The target is a putative lyase.

Target sequence: MSHENTRVSGCGFHHVAISVRDFDASLAFYTDLLGFKPRVRWQAPPKRAVMLDTGDGNYIEVFEAPDKPEHKDAGNEPWFHIALRCTNLDEVVARVREAGFTVTMEPLSLDIEASDSDEKIPIRIAFFNGPNGESIELFQNEVL

Starting minibinder sequence: SNKFAGMSRADLRRKIRKAKDDIAHAEDRLKDAYEALKDGNLTDEQRELIEFFIGQTKWKKAEAQENLRQAKEALA

Co-folded model of the target and the binder:
Amino acid sequence: MSHENTRVSGCGFHHVAISVRDFDASLAFYTDLLGFKPRVRWQAPPKRAVMLDTGDGNYIEVFEAPDKPEHKDAGNEPWFHIALRCTNLDEVVARVREAGFTVTMEPLSLDIEASDSDEKIPIRIAFFNGPNGESIELFQNEVL
Amino acid sequence: SNKFAGMSRADLRRKIRKAKDDIAHAEDRLKDAYEALKDGNLTDEQRELIEFFIGQTKWKKAEAQENLRQAKEALA
């Protein structure tokens, strides 16, 4: 039986985000080889991003970053952040700040688009650091 | 040509209202995103994420502005 988190309402692991130099190659790997399906996307030409549904209600989020340094060196890995779903984002951010942790992005409302329709999905996000420098996102929405 | 040619007057009024709402929404999103860029705690990657959304929102605003222009022209 899963724990019910009452501190972060509706909490669950939502996605892992990566930044990649070759978006098309990464997309082919996750969709053609692993069978993930695009669920939402957004574009700010010339750059693209997509969330790929793994098949269990969680996502790999892929950001196109063609200028990212090669992964030969330490610190150039593609991993960006993890995200937790929630329904009380602003309250959690307030508690994180009160506890003395760095809020690196204050609550911000944005829109993303469904990959297979014209549906606009409003989201609210915030970022903070964990105690070891982890980049953690809160991802609040009613659809994903 | 006009993408709304042949629509009823009622449908055109709905398109105009939607375009106006979309423009206002985009302007609100842009205001918040530009304010977010002022935060000294942003990482480079988070700054790029916000800039990415600004670019998308500008693009959507321009699309809504063109829809508004064409719908008004078709209603005239």

All structures and binding outcomes here are computed predictions, not measurements.

## Design 1: Glu45Ile

We begin in the binder's second helix, where Glu45 rests against the target's Phe80. With Glu45Ile, the design ranks worse than the start. No reliable bound arrangement emerges, so contacts cannot tell us why a greasier side chain fails beside an aromatic ring.

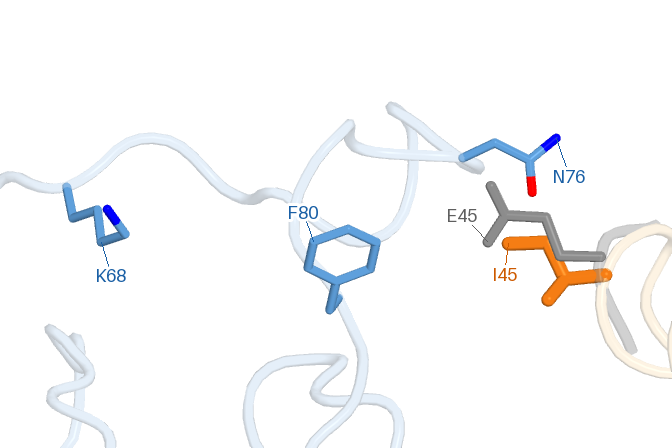
Glu45Ile, with the old side chain in gray, the new one in orange, and target Lys68, Asn76 and Phe80 in blue. Each close-up shows one of several predicted models, with close polar atoms joined by dashes; some don't hold up in repeat predictions, and the text doesn't count them.

## Design 2: Asp22Glu

In the binder's first helix, Asp22 just grazes target Lys120, and Asp22Glu lengthens it by one carbon. The ranking stays about the same. Glutamate finds no lasting partner, so we stay with the starting design.

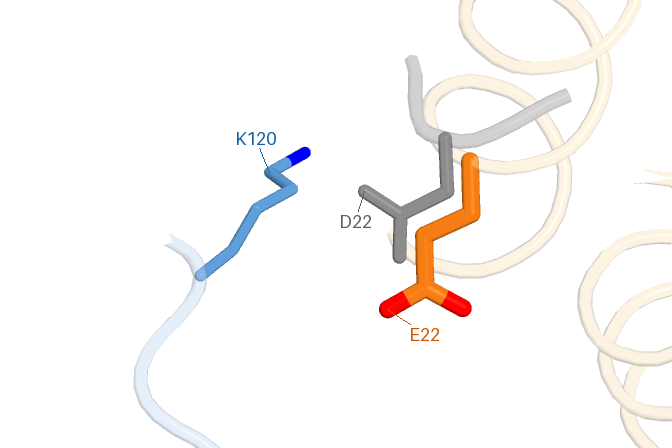
Asp22Glu beside target Lys120.

## Design 3: Lys60Asn

Lys60Asn removes a second-helix charge that forms a salt bridge with target Glu113. This design ranks about level with the start, and we leave it. Asparagine hydrogen-bonds to the same glutamate, so one polar contact may stand in for another.

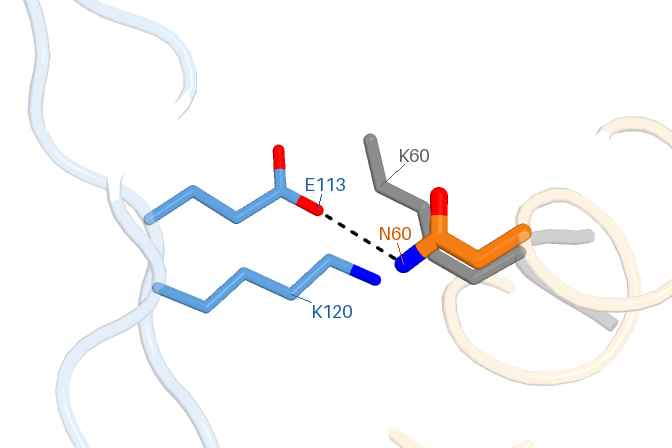
Lys60Asn with target Glu113 and Lys120.

## Design 4: Gln46Leu

Gln46, in the binder's second helix, hydrogen-bonds to target Thr104 and lies against Thr104, Met105 and Phe127. Gln46Leu ranks better and becomes the best design so far. Leucine gives up the hydrogen bond, keeps those neighbors and adds target Phe80. This largely nonpolar patch probably suits a hydrocarbon better than an amide, which is costly to take out of water.

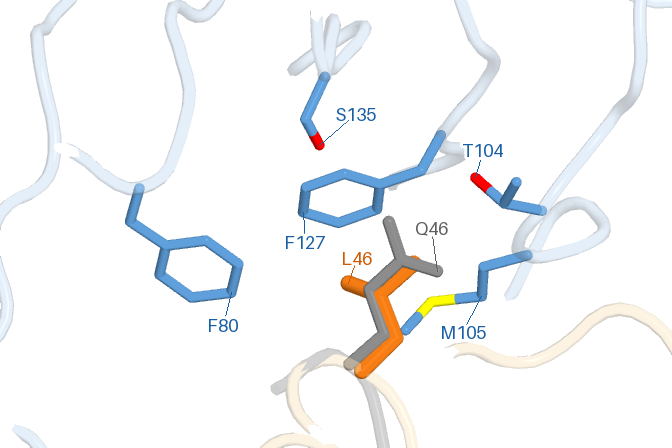
Gln46Leu among target Phe80, Thr104, Met105 and Phe127.

## Design 5: Phe53Leu

Carrying Leu46 forward, we try Phe53Leu, replacing a second-helix ring that touches target Trp42, Leu110 and Asp111. The result ranks worse. Leucine keeps Trp42 and Leu110 but misses Asp111, suggesting that it fills this space less well than a broad ring.

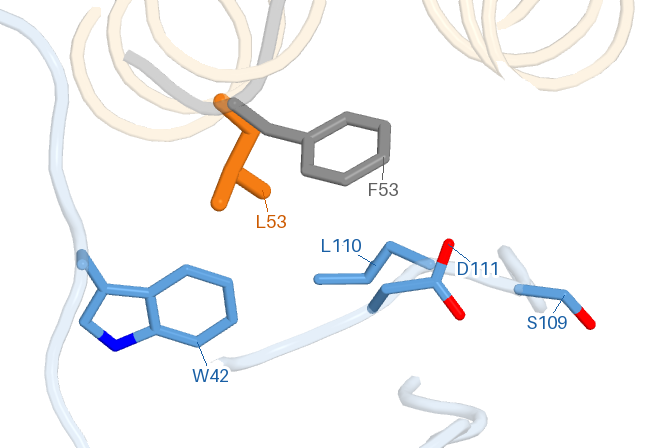
Phe53Leu with target Trp42, Leu110 and Asp111.

## Design 6: Phe52Val + Phe53Leu

Now Phe52Val + Phe53Leu removes that ring and its neighbor, which spreads across target Trp42, Ala44, Lys47, Arg48, Ala49 and Phe63. The pair ranks worse than the best design so far. Val52 reaches only Trp42 and Leu53 again misses Asp111, although binder Glu48 gains a salt bridge to target Lys47. Since Phe53Leu ranks worse alone, we cannot blame the valine.

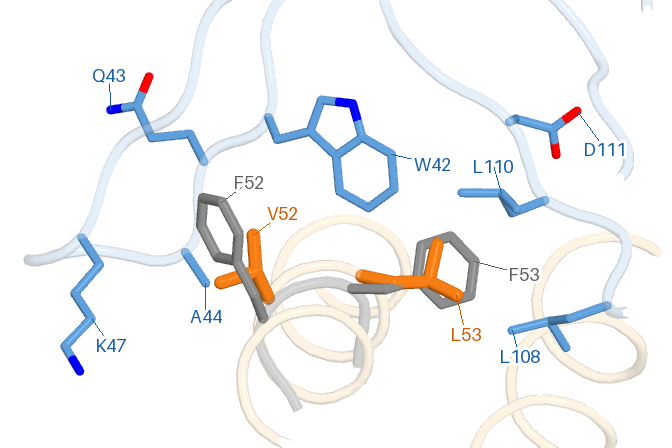
Phe52Val + Phe53Leu with target residues including Trp42, Lys47, Leu110 and Asp111.

## Design 7: Arg29Glu + Leu42Ala

Arg29, in the binder's first helix, lies along target Ser109, Leu110 and Asp111, forming a salt bridge with the last. Leu42, in the binder's connecting loop, touches target Met105. Arg29Glu + Leu42Ala ranks far worse, and the binder cannot be placed reliably. Repulsion between Glu29 and Asp111 is plausible, but this design alone cannot separate the mutations.

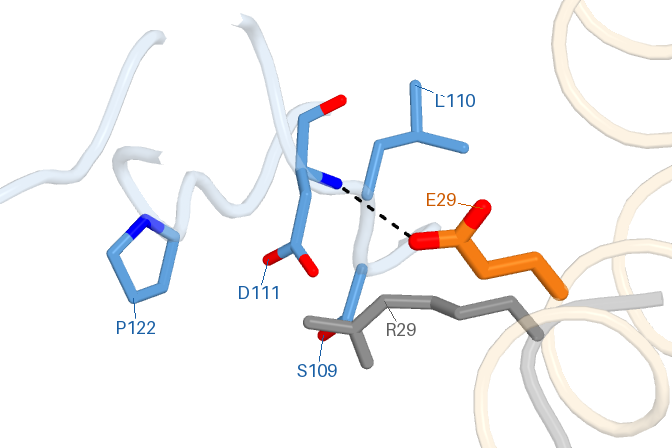
Arg29Glu with target Ser109, Leu110, Asp111 and Pro122.

## Design 8: Phe53Tyr

Phe53Tyr adds a hydroxyl to the ring beside target Trp42, Leu110 and Asp111. The ranking hardly moves, so the best design so far stands. Tyrosine loses Trp42, keeps the other two and hydrogen-bonds to the Asp111 backbone, perhaps an even trade.

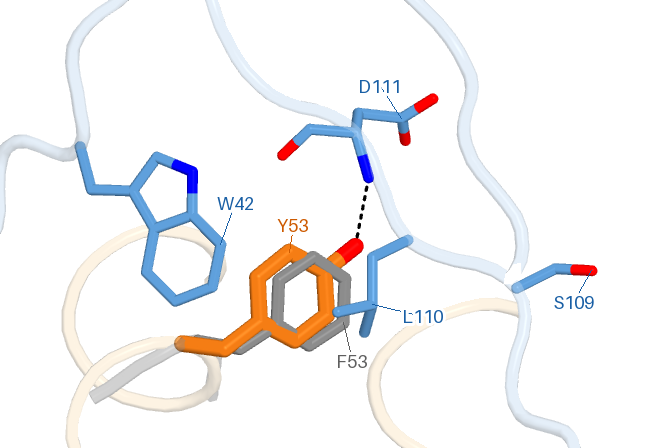
Phe53Tyr near target Trp42, Leu110 and Asp111.

## Design 9: Phe52Ile

Phe52Ile replaces the ring covering target Trp42, Ala44, Lys47 through Ala49, and Phe63. It ranks about the same and is not kept. Isoleucine touches only Trp42, and binder Gln56 and Trp59 stop packing against target Gln43. The contacts don't explain why these losses cost so little.

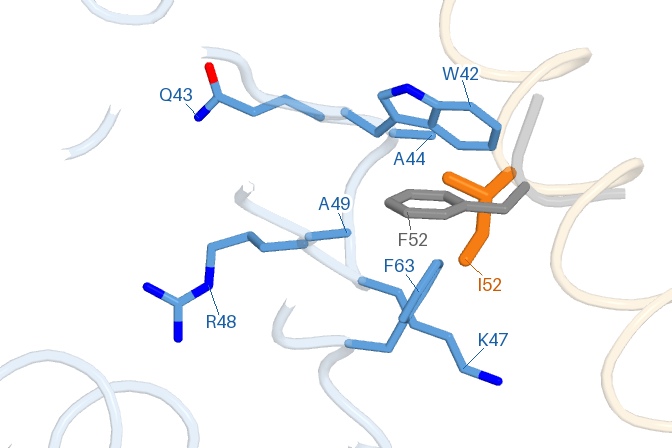
Phe52Ile with target residues including Trp42, Ala44, Lys47 and Phe63.

## Design 10: His25Tyr

His25, in the binder's first helix, leans on target Asp111 and hydrogen-bonds to it. With His25Tyr, the design ranks far worse and yields no trustworthy complex. Tyrosine can also donate a hydrogen bond, but it may be too long to do so here.

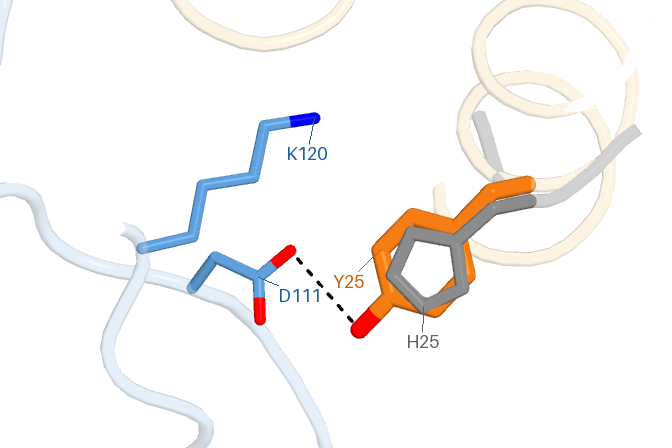
His25Tyr beside target Asp111 and Lys120.

## Design 11: Lys60Asn

Lys60Asn returns, now alongside binder Leu46, again removing the salt bridge to target Glu113. The ranking is essentially unchanged, and lysine stays. This time asparagine only brushes target Glu113 and Lys120, so the bridge seems dispensable even without a replacement hydrogen bond.

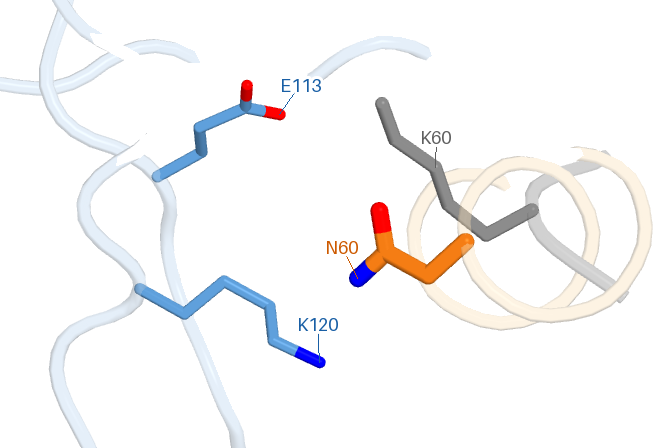
Lys60Asn near target Glu113 and Lys120.

## Design 12: Leu42Met + Glu45Pro

Leu42Met + Glu45Pro changes the loop residue touching target Met105 and the helix residue touching target Phe80. Together they rank worse. Pro45 still meets Phe80 and binder Ile50 gains target Leu108, but Met42 only skims target Thr104 and Met105. Looser loop packing or proline's backbone constraints could be responsible.

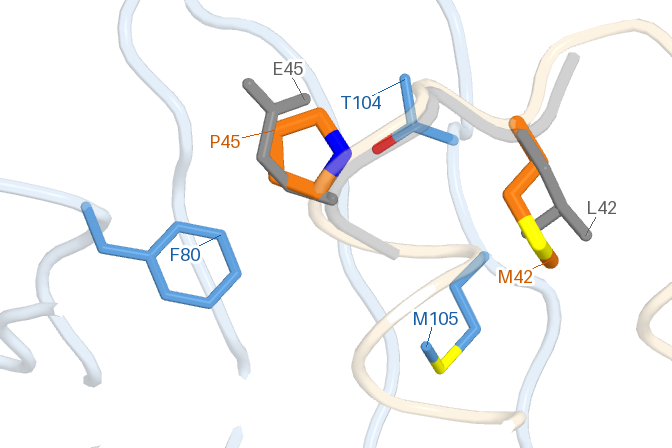
Leu42Met + Glu45Pro with target Phe80, Thr104 and Met105.

## Design 13: Arg29Asn

Arg29Asn puts a short, neutral side chain where arginine runs along target Ser109 and Leu110 and pairs with Asp111. This design ranks far worse, with no dependable placement on the target. No repelling charge is introduced, so arginine's own reach and positive charge probably matter.

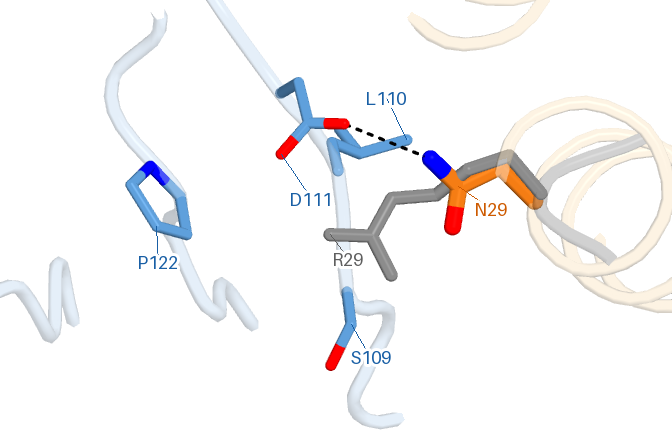
Arg29Asn with target Ser109, Leu110, Asp111 and Pro122.

## Design 14: Leu42Ala

Here Leu42Ala comes alone, trimming the side chain that meets target Met105. It ranks worse. Alanine merely grazes target Thr104, so the lost nonpolar contact is the likely cost. The larger drop in design 7 now points to additional harm from Arg29Glu.

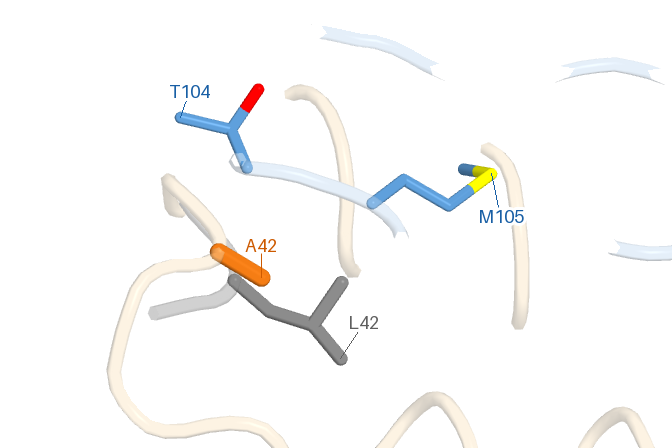
Leu42Ala beside target Thr104 and Met105.

## Design 15: Ala33Met + Phe53Tyr

Ala33, in the binder's first helix, scarcely reaches target Leu108, while binder Phe53 touches target Trp42, Leu110 and Asp111. Ala33Met + Phe53Tyr ranks better, and both mutations join Leu46 in the best design so far.

Both new side chains settle against target Leu110, and Tyr53 also meets target Ile112. Elsewhere, binder Asp22 gains a salt bridge to target Lys120, binder Gln56 trades target Gln43 for the Glu113 backbone, and binder Lys60 loses its salt bridge. Phe53Tyr alone makes little difference, so the gain appears to need methionine, perhaps to cover Leu110 more fully. Whether it also needs tyrosine is untested.

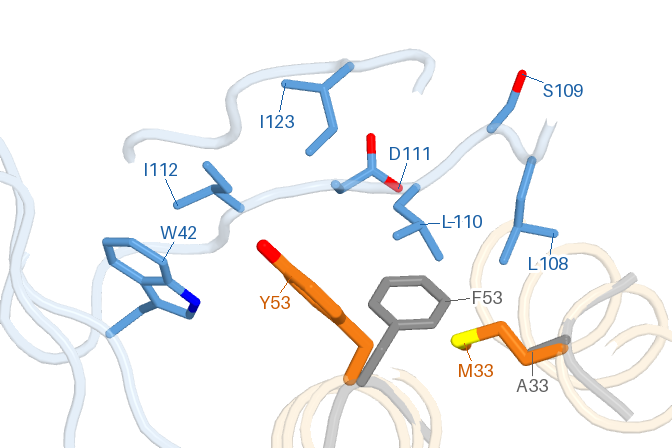
Ala33Met + Phe53Tyr with target residues including Trp42, Leu108, Leu110 and Ile112.

## Design 16: Leu46Lys + Tyr53Leu

Binder Leu46 sits among target Phe80, Thr104, Met105 and Phe127, and binder Tyr53 against target Leu110 and Ile112. Leu46Lys + Tyr53Leu ranks far worse, leaving no convincing complex. Burying a charge in a nonpolar patch and removing a ring could both hurt, though we cannot divide the blame.

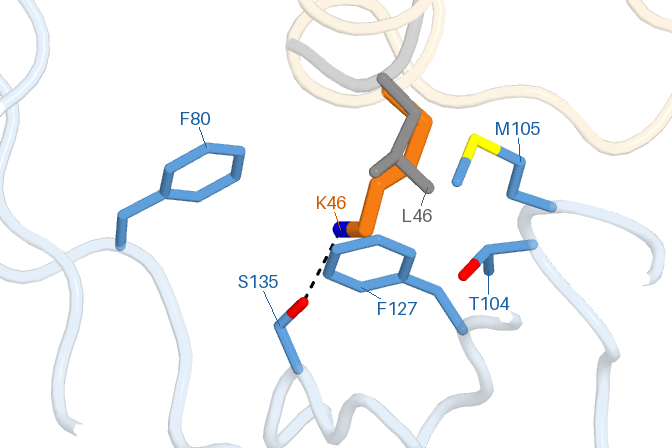
Leu46Lys among target Phe80, Thr104, Met105 and Phe127.

## Design 17: Ala26Lys

Ala26, in the binder's first helix, has no consistent contact with the target. Ala26Lys ranks better, and we carry it forward. Lysine forms a salt bridge with target Glu113, and binder Gln56 regains contact with target Gln43. The new attraction apparently outweighs having the positive target Lys120 nearby.

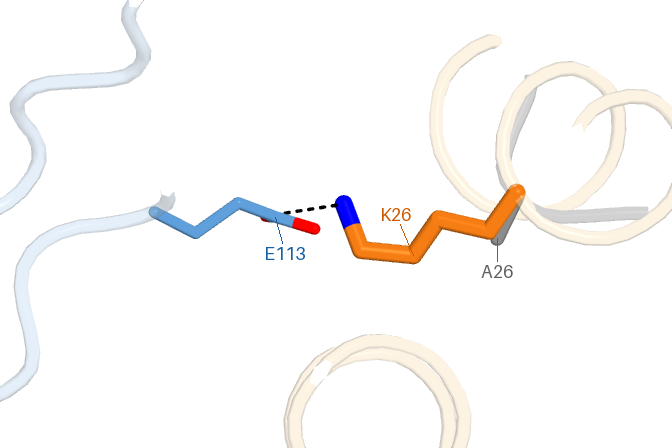
Ala26Lys beside target Glu113.

## Design 18: Ala36Asp + Gly55Trp

Ala36, in the binder's first helix, rests on target Leu108, and Gly55, in the second, lightly touches target Ala44. Ala36Asp + Gly55Trp ranks far worse than the best design so far, and its placement is uncertain. Aspartate may be ill suited to a hydrophobic neighbor, tryptophan may be too bulky, or both.

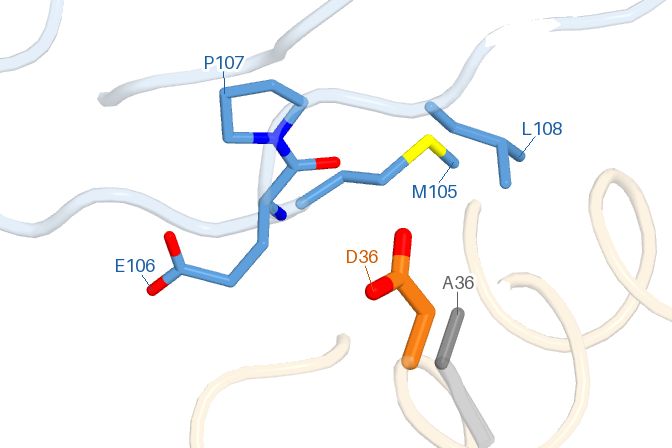
Ala36Asp with target Met105, Glu106, Pro107 and Leu108.

## Design 19: Gly55Pro

Gly55Pro changes only that glycine at the edge of target Ala44. The design ranks worse. Proline makes fuller contact with Ala44, but binder Asp22 loses its bridge to target Lys120, and binder Gln56 and Trp59 lose target Gln43 and Ser115, respectively. A proline within the helix probably distorts it and shifts other contacts.

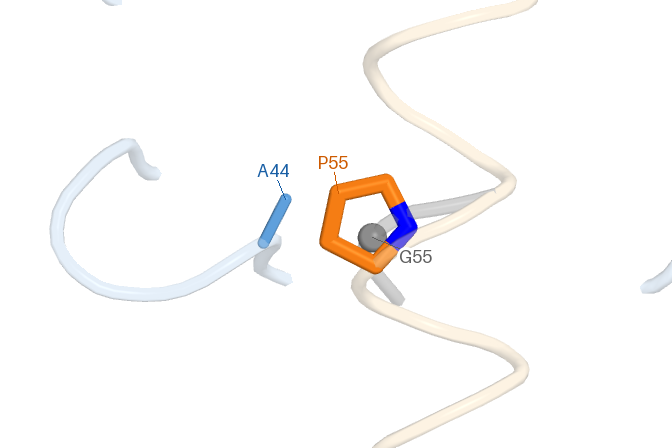
Gly55Pro beside target Ala44.

## What this target wants

The best overall is design 17, carrying Ala26Lys + Ala33Met + Gln46Leu + Phe53Tyr. It ranks far better than the start, and its interface is predicted with confidence.

Final sequence: SNKFAGMSRADLRRKIRKAKDDIAHKEDRLKDMYEALKDGNLTDELRELIEFYIGQTKWKKAEAQENLRQAKEALA

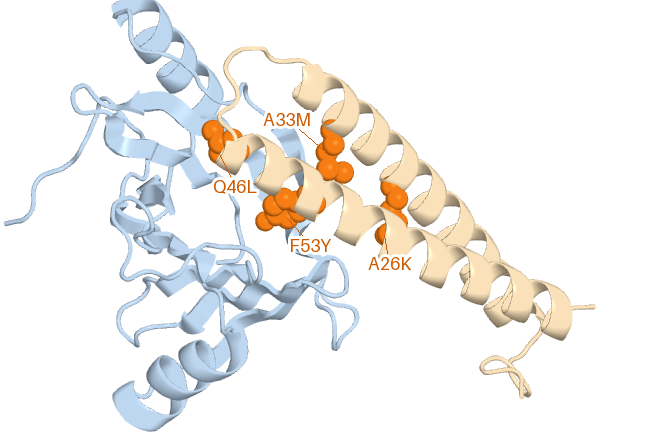
The whole final complex, with the target pale blue, the binder pale orange and the side chains that differ from the start as orange spheres.

The predictions favor well-matched polar partners for the target's acidic residues. Binder His25 and Arg29 engage target Asp111, and neither tolerates the replacements tried. Target Glu113 is usefully met by lysine at binder position 26, whereas lysine at 60 appears optional.

They also favor nonpolar cover: leucine at binder position 46 for target Phe80, Met105 and Phe127, leucine at 42 for Met105, and methionine at 33 with an aromatic ring at 53 for Leu110. Position 52 accepts isoleucine as well as phenylalanine, despite the ring's wider footprint.

The mutations to avoid, by these predictions, are tyrosine at 25, loss of arginine at 29, alanine at 42, isoleucine at 45, leucine at 53 and proline at 55. Charges at 36 or 46 and tryptophan at 55 also look unfavorable, although we see those only in paired mutations.